Minibinder substitutions against ribosomal protein S8

The target is ribosomal protein S8 from Candidatus Nanohaloarchaea.

Target sequence: MTNDTTASALNAIDNALKAGKQEAHLSPTSTTVRDTLLKLQEHTYIKVFEEVEDGRGDQFRVHLEDASINRIKPVKPNFFVGSDEYQKWEKRHLPARGFGDLIVTTPQGIMTHEEAREQNLGGRLLGYVY

Starting binder sequence: MSIELPNPSVSVSVRDIKEDGEVKRRIVKVTIKEGNRTIRIYQLGEGVSKEAIREQMREMRRLLSKLKSLKPEDVEAILRLLRKALQ

Modelled complex:
Amino acid sequence: MTNDTTASALNAIDNALKAGKQEAHLSPTSTTVRDTLLKLQEHTYIKVFEEVEDGRGDQFRVHLEDASINRIKPVKPNFFVGSDEYQKWEKRHLPARGFGDLIVTTPQGIMTHEEAREQNLGGRLLGYVY
Amino acid sequence: MSIELPNPSVSVSVRDIKEDGEVKRRIVKVTIKEGNRTIRIYQLGEGVSKEAIREQMREMRRLLSKLKSLKPEDVEAILRLLRKALQ
Repeated sequence: MTNDTTASALNAIDNALKAGKQEAHLSPTSTTVRDTLLKLQEHTYIKVFEEVEDGRGDQFRVHLEDASINRIKPVKPNFFVGSDEYQKWEKRHLPARGFGDLIVTTPQGIMTHEEAREQNLGGRLLGYVY
Repeated sequence: MSIELPNPSVSVSVRDIKEDGEVKRRIVKVTIKEGNRTIRIYQLGEGVSKEAIREQMREMRRLLSKLKSLKPEDVEAILRLLRKALQ
């Protein structure tokens, strides 16, 4: 439960957005969280984030004032989704076809479901953002 | 060694995000190291040229080379300046 760093990070972002905060502070750090943040940035959901690593209180700081996120949530458990099964999860979590992204961890890294589908990759569903 | 210490090191890397073979966006990663502390700033840079990024990095290196040490408040000030400079 408390060991799911990625789920905690996604919830922390969503909670900070709902509270109108300028930043979300995510700790502890992990490679999965960093790669998820990078994917969010690549798809323009967030503009800036920082990682502070001092060997003690490592954290990410996500700038929210210029973010473009309506909702971001983890999906638990992290179901495996075959490359031909993304549509049902898209319908379940995203508000409209072609709107928003599922976040999936694949053998080739963190991807959106559209990127994974295009590469014919299945993966484990981490969460969704829109 | 008589070299004046602890100037933070700064490095920059840029990753292009392409669509249809064209660069649409850049992610600029700025890494600042001093002692056992590392700060990484990841900024989305739509329309920001590599030359502008390079110039901002030269200026930041110059400012950091004048600091005797990096205090927590200095780190926050640097982060604020970088967010502003790269937007």

Everything said here about structure and binding comes from computed predictions rather than measurements.

The first step, R37K in the binder's fourth strand, is predicted to be tolerated, with no real gain or loss. Arg37 only grazes the target's Glu53 and Asp54, whereas the lysine rests against Asp54. Both side chains are positive and suit this acidic patch, and the closer contact makes no evident difference. The starting design remains the baseline.

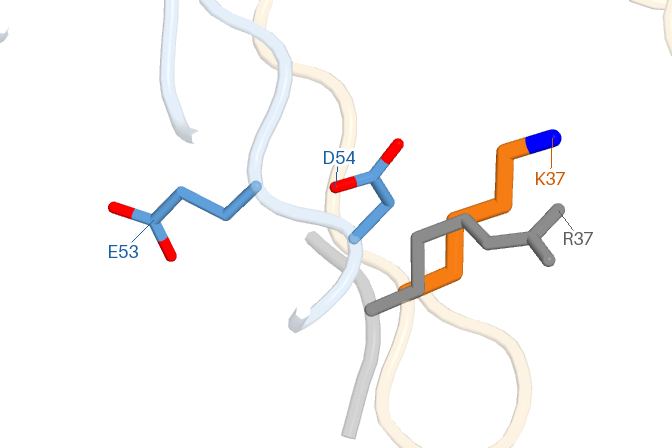
R37K near the target's Glu53 and Asp54, with the old side chain in gray, the new one in orange and target residues in blue. Only one of the repeated predictions is pictured each time, with dashes for its possible hydrogen bonds; a bond that most other predictions lack is treated as absent in the text.

R15F, in the binder's second strand, is predicted to be harmless. Arg15 forms a salt bridge with Glu42 on a target helix, while the phenylalanine makes no lasting contact with the target. A separate bridge, from binder Glu76 to target Arg61, also disappears. Neither seems essential, perhaps because exposed charges are already well served by water. The baseline keeps Arg15.

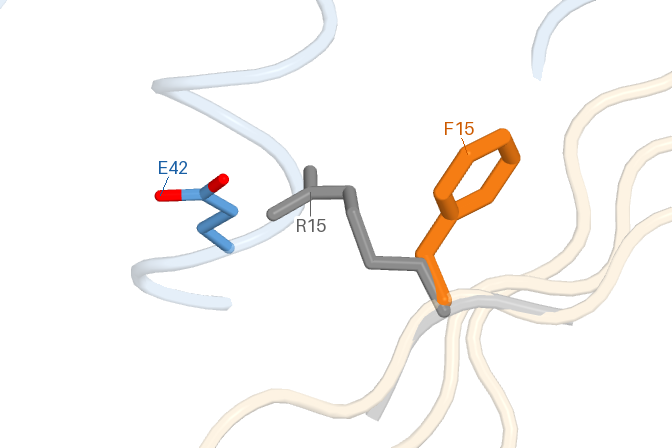
R15F beside the target's Glu42.

The calculation neither favors nor disfavors R25N in the third strand. Binder Arg25 hydrogen-bonds to the backbone of target Glu42 and lies against Thr44 in the nearby target loop. The shorter asparagine loses that bond and only brushes Thr44, while binder Arg83 gains contact with target Val48. Either the lost bond is worth little or the new contact offsets it. Arg25 stays.

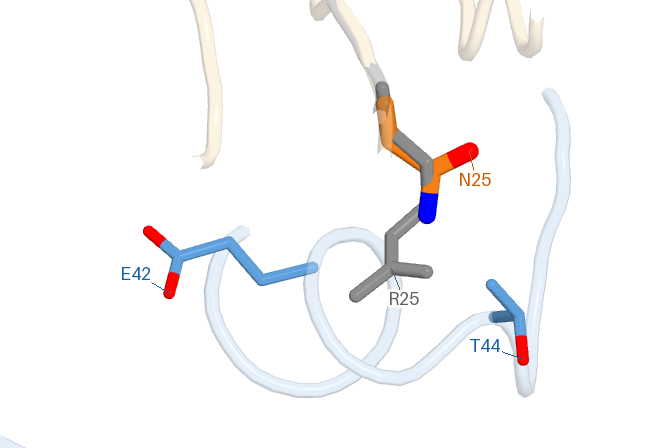
R25N with the target's Glu42 and Thr44.

Back in the second strand, R15M is predicted to be tolerated. Methionine is long and flexible like arginine, but it is uncharged, and the salt bridge to target Glu42 gives way to no steady contact at all. Together with the phenylalanine result, this suggests that position 15 does not need a charge. The baseline is unchanged.

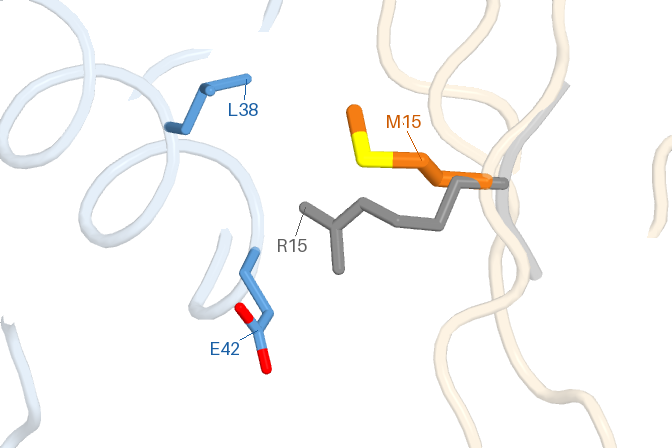
R15M near the target's Leu38 and Glu42.

R40K is predicted to be harmless. This residue sits in the binder's fourth strand, which pairs with a target strand through backbone hydrogen bonds. Arg40 bonds to the backbone of target Glu51 and forms salt bridges with Glu51 and Glu53, but it also lies near the positive target residue Arg34. Lysine keeps the backbone pairing and the Glu53 bridge, dropping both the Glu51 bridge and the close approach to Arg34. Those changes may roughly cancel. The bridge from binder Glu76 to target Arg61 is lost as well, and the substitution is not kept.

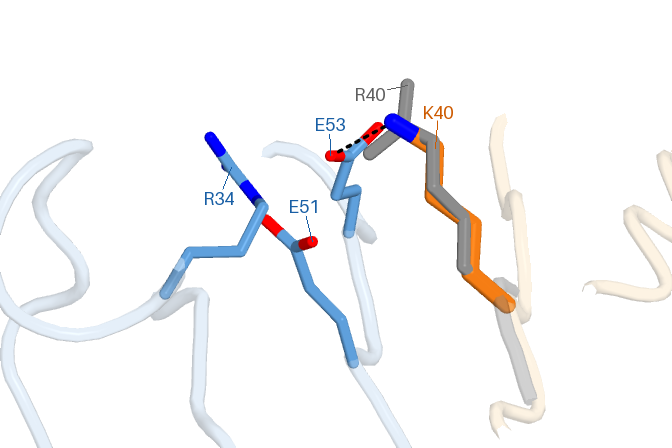
R40K among the target's Arg34, Glu51 and Glu53.

On the same binder strand, T38I is predicted to be tolerated. Thr38 meets target Glu53 through a backbone-to-backbone hydrogen bond, and isoleucine does the same. Both residues branch at the beta carbon, which suits a strand, and the threonine hydroxyl appears to be dispensable. The baseline retains Thr38.

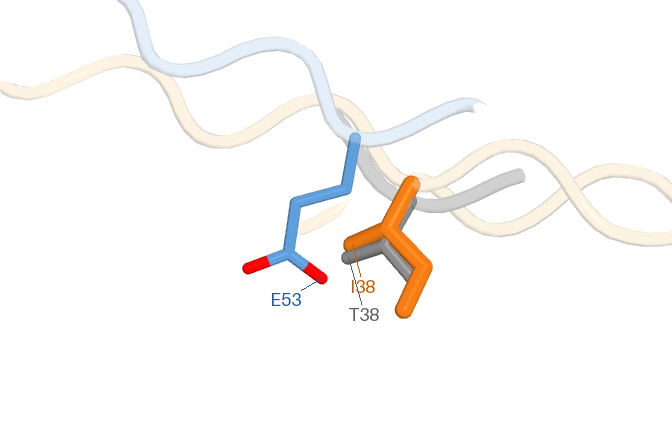
T38I opposite the target's Glu53.

The next step, E76Y in the binder's second helix, is neutral in the calculation. Glu76 forms a salt bridge with target Arg61, whereas the tyrosine makes only a glancing contact with target Glu23. Giving up the bridge again has no apparent cost, and the ring finds little to pack against. Glu76 stays.

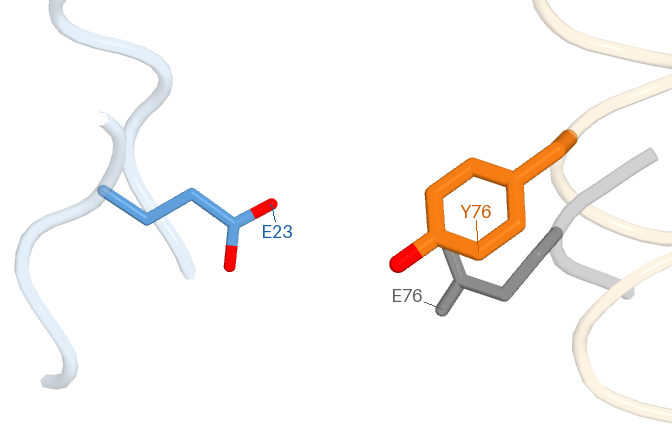
E76Y near the target's Glu23, with the old binder laid onto the new pose.

Q43V, in the binder's fourth strand, is predicted to be advantageous. Glutamine and valine both pack against Val48 on the target strand, so the partner stays the same while the chemistry changes. A compact nonpolar side chain is plausibly a better match for a valine than a long one with a polar tip. Valine also favors strand geometry and may steady the pairing. The design with Val43 becomes the baseline.

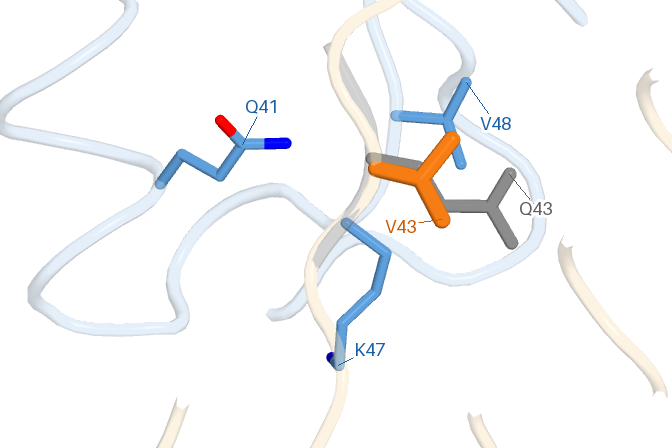
Q43V with the target's Gln41, Lys47 and Val48.

Next door, Y42F is predicted to be harmless. Binder Tyr42 packs against Leu38 on the target helix and Phe49 on the target strand. It also makes backbone hydrogen bonds with target Gln41 and Phe49. Phenylalanine preserves all of this, so the tyrosine hydroxyl seems to contribute little. The baseline keeps Tyr42.

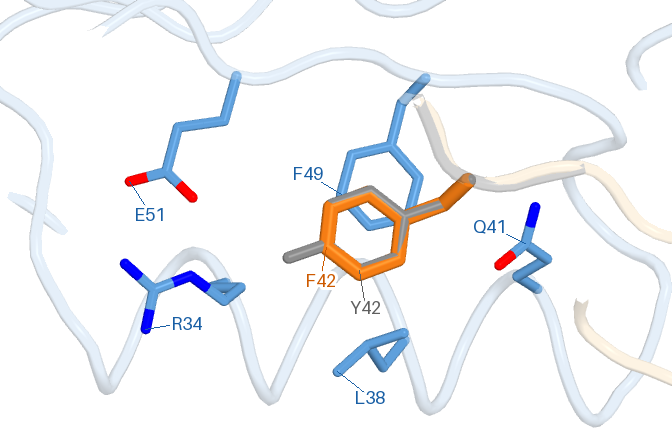
Y42F among the target's Arg34, Leu38, Gln41, Phe49 and Glu51.

The calculation disfavors E46P, in the loop after the binder's fourth strand. Glu46 makes only a faint contact with target Thr44, and proline has no steady contact. So small a change hardly explains the result. Proline restricts the backbone and lacks an amide hydrogen, so it may distort the loop just beyond the paired strand. The substitution is dropped.

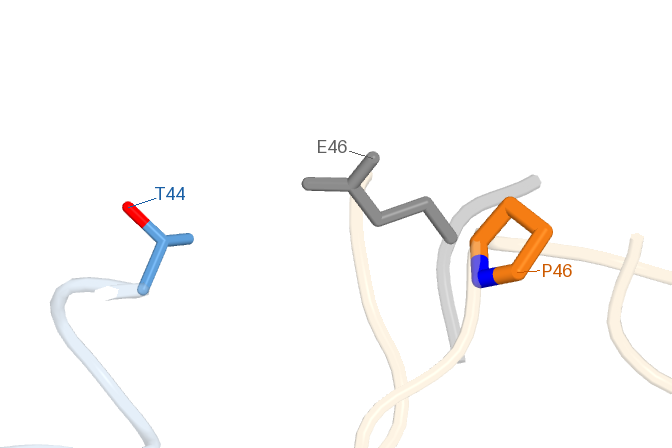
E46P near the target's Thr44.

R25K, in the third strand, is predicted to be tolerated. Like arginine, the lysine hydrogen-bonds to the backbone of target Glu42, and it replaces packing on target Thr44 with a hydrogen bond to that residue. Since asparagine is also accepted here, position 25 appears to allow polar side chains of quite different reach. Arg25 remains in the baseline.

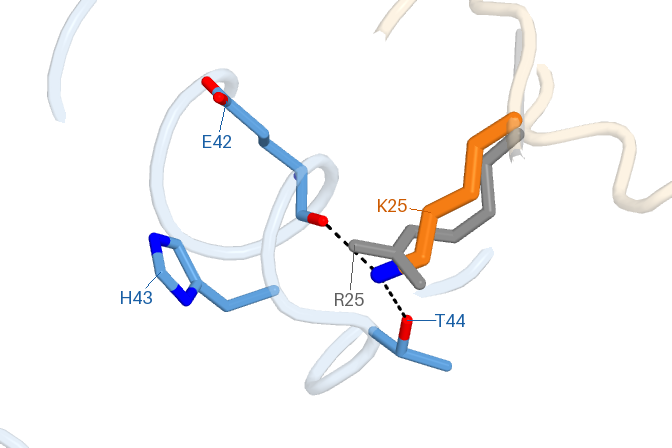
R25K with the target's Glu42, His43 and Thr44.

I17Y, in the binder's second strand, is predicted to be damaging. Both side chains pack on target Glu42, but with tyrosine present, binder Arg15 loses its salt bridge to Glu42 and binder Leu44 loses its packing on target Gln41. The bridge was dispensable in earlier steps, so its loss is an unlikely explanation by itself. More plausibly, the larger ring crowds the fit against the target helix and disturbs its neighbors. Ile17 is retained.

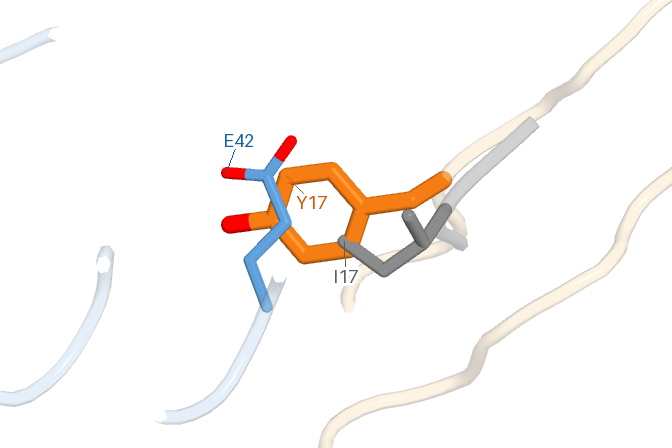
I17Y against the target's Glu42.

In the binder's second helix, L79F is predicted to be harmless. Leu79 lies just within reach of target Val48, Glu50 and His63, while the larger phenylalanine packs against Val48 and His63. There is room for a ring here, but the extra contact brings no predicted benefit, and the baseline stays as it is.

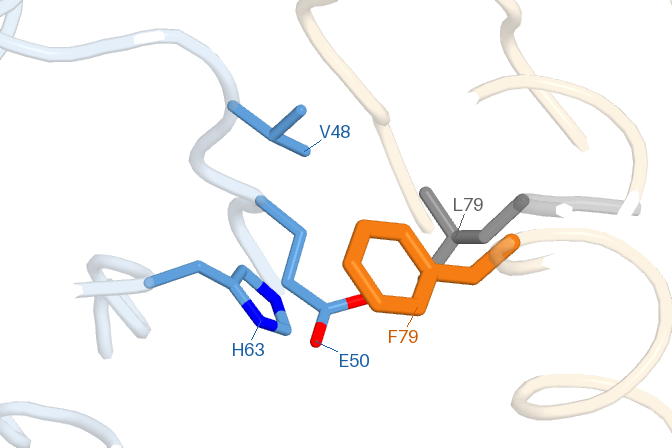
L79F with the target's Val48, Glu50 and His63.

V43Y is disfavored by the calculation. The tyrosine still packs on target Val48 from the binder's fourth strand. Elsewhere, binder Glu76 no longer sits near the similarly charged target Glu50, which should if anything be a relief. With valine preferred to both glutamine and tyrosine, the likely requirement at position 43 is a small, nonpolar side chain, and greater bulk may keep the surfaces from settling together. Val43 stays.

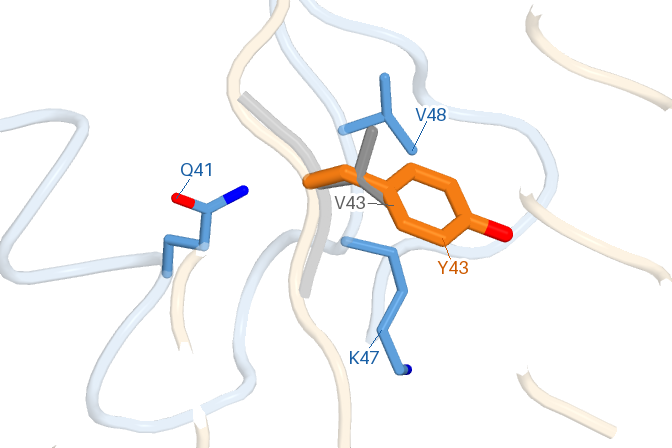
V43Y with the target's Gln41, Lys47 and Val48.

E76A, in the second helix, is predicted to be tolerated. In this baseline, binder Glu76 has both a salt bridge to target Arg61 and an unfavorable neighbor in target Glu50. Alanine gives up the attraction and the repulsion together, and binder Leu79 comes to pack on target Val48. As with tyrosine, the result suggests that the glutamate has little net value. The substitution is not carried forward.

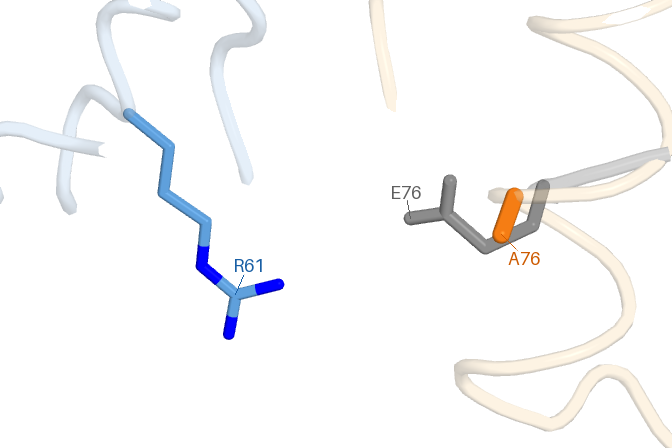
E76A near the target's Arg61.

Y42V is predicted to be harmful. Valine in the binder's fourth strand keeps the backbone hydrogen bonds with target Gln41 and Phe49 and still packs on Phe49, but it no longer reaches Leu38. Because phenylalanine keeps that contact and is tolerated, a ring spanning the target's helix and strand appears to be what matters. The baseline keeps Tyr42.

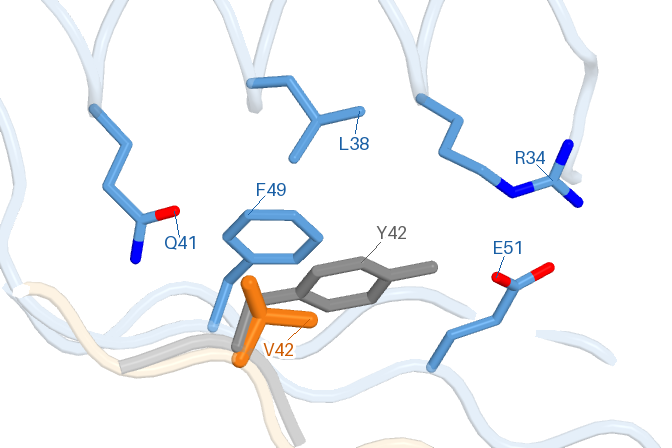
Y42V among the target's Arg34, Leu38, Gln41, Phe49 and Glu51.

The calculation also disfavors Y42I. Isoleucine is a little longer than valine, yet it likewise keeps the backbone bonds and the packing on target Phe49 while missing Leu38. Binder Ile27 also loses its packing on target Glu42. Binder Arg40 and Glu76 are no longer close to their like-charged target neighbors, Arg34 and Glu50, but this does not compensate. Being hydrophobic and suited to a strand is apparently not enough at position 42, and tyrosine stays.

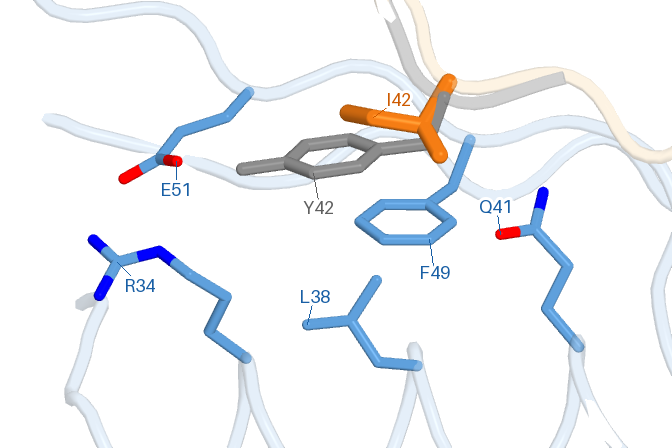
Y42I among the target's Arg34, Leu38, Gln41, Phe49 and Glu51.

I41K, also in the fourth strand, is predicted to be damaging. Binder Ile41 touches target Phe49 and Glu50 only lightly. Lysine packs on Glu50 and forms a salt bridge with it, and binder Glu76 is no longer close to that acid. These changes look favorable and do not account for the outcome. One possibility is that isoleucine supports the strand or the binder's own packing in a way that a flexible, charged side chain cannot. Ile41 is kept.

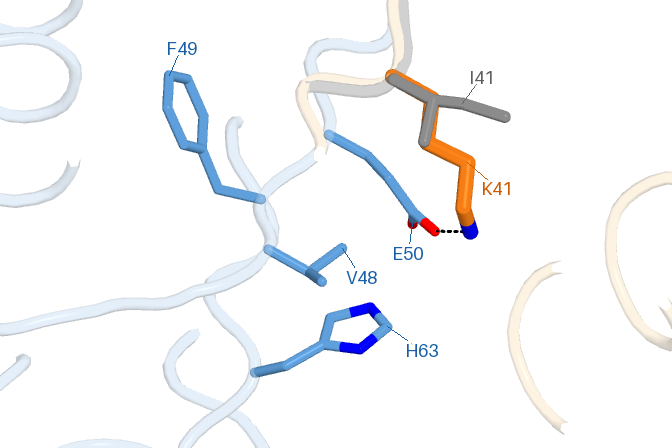
I41K with the target's Val48, Phe49, Glu50 and His63.

R37K, now made on the baseline carrying Val43, is strongly favored by the calculation. Here binder Arg37 packs on target Asp54, while the lysine only skims Val52, Glu53 and Asp54, so its own contacts do not explain the large gain. Other changes appear farther away. Binder Glu46 packs against target Lys47, and Glu59 in the binder's first helix packs against target Val48, although it also approaches the like-charged target Asp66. Binder Glu76 is no longer near target Glu50.

This pattern suggests a shift in how the binder sits on the target. The same substitution was neutral in the starting design, which differs from this baseline only at position 43, so the benefit may depend on Val43. Lys37 is carried forward.

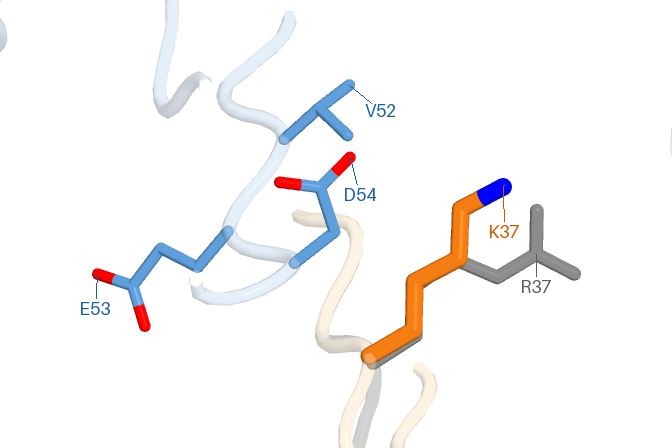
R37K near the target's Val52, Glu53 and Asp54.

The best design overall carries Q43V and R37K. It is strongly favored over the starting design, and its interface is predicted with confidence.

Final binder sequence: MSIELPNPSVSVSVRDIKEDGEVKRRIVKVTIKEGNKTIRIYVLGEGVSKEAIREQMREMRRLLSKLKSLKPEDVEAILRLLRKALQ

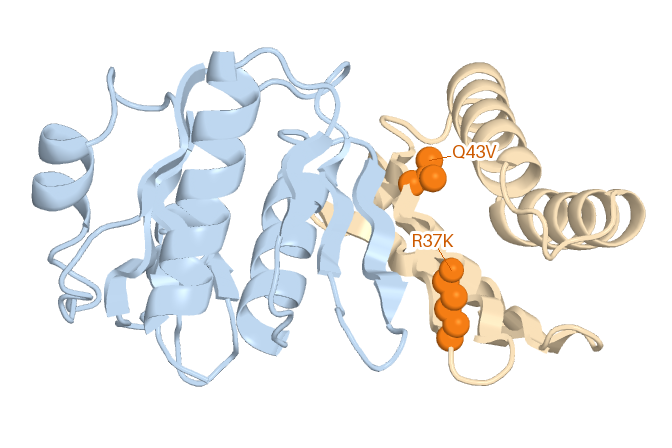
The whole final complex, with the target in pale blue, the binder in pale orange and the side chains that differ from the start as orange spheres.

The predictions favor a binder that pairs a strand with the target's stretch from Lys47 to Glu53. Binder Thr38, Arg40, Tyr42 and Leu44 supply the backbone hydrogen bonds, and Leu44 also packs on target Gln41, Thr44 and Lys47. Along this strand, binder position 42 needs an aromatic ring, tyrosine or phenylalanine, that reaches both Leu38 and Phe49 of the target. Position 43 does best with a compact valine against target Val48, which binder Glu59 and Leu63 also cover in the final model. Isoleucine is preferred to lysine at binder position 41, and lysine is preferred to arginine at position 37 when Val43 is present.

Beside the strand, binder Ile17 and Ile27 give nonpolar packing against the target helix around Glu42, and binder Glu46 ends up in a salt bridge with target Lys47. Binder positions 15, 25, 38, 40, 76 and 79 accept the alternatives tried, without gaining from them. The predictions argue against valine or isoleucine at binder position 42, bulky tyrosine at 17 or 43, and proline at 46. They also give little reason to add a salt bridge for its own sake, since several can be removed harmlessly and the one introduced at position 41 comes with a poorer predicted outcome.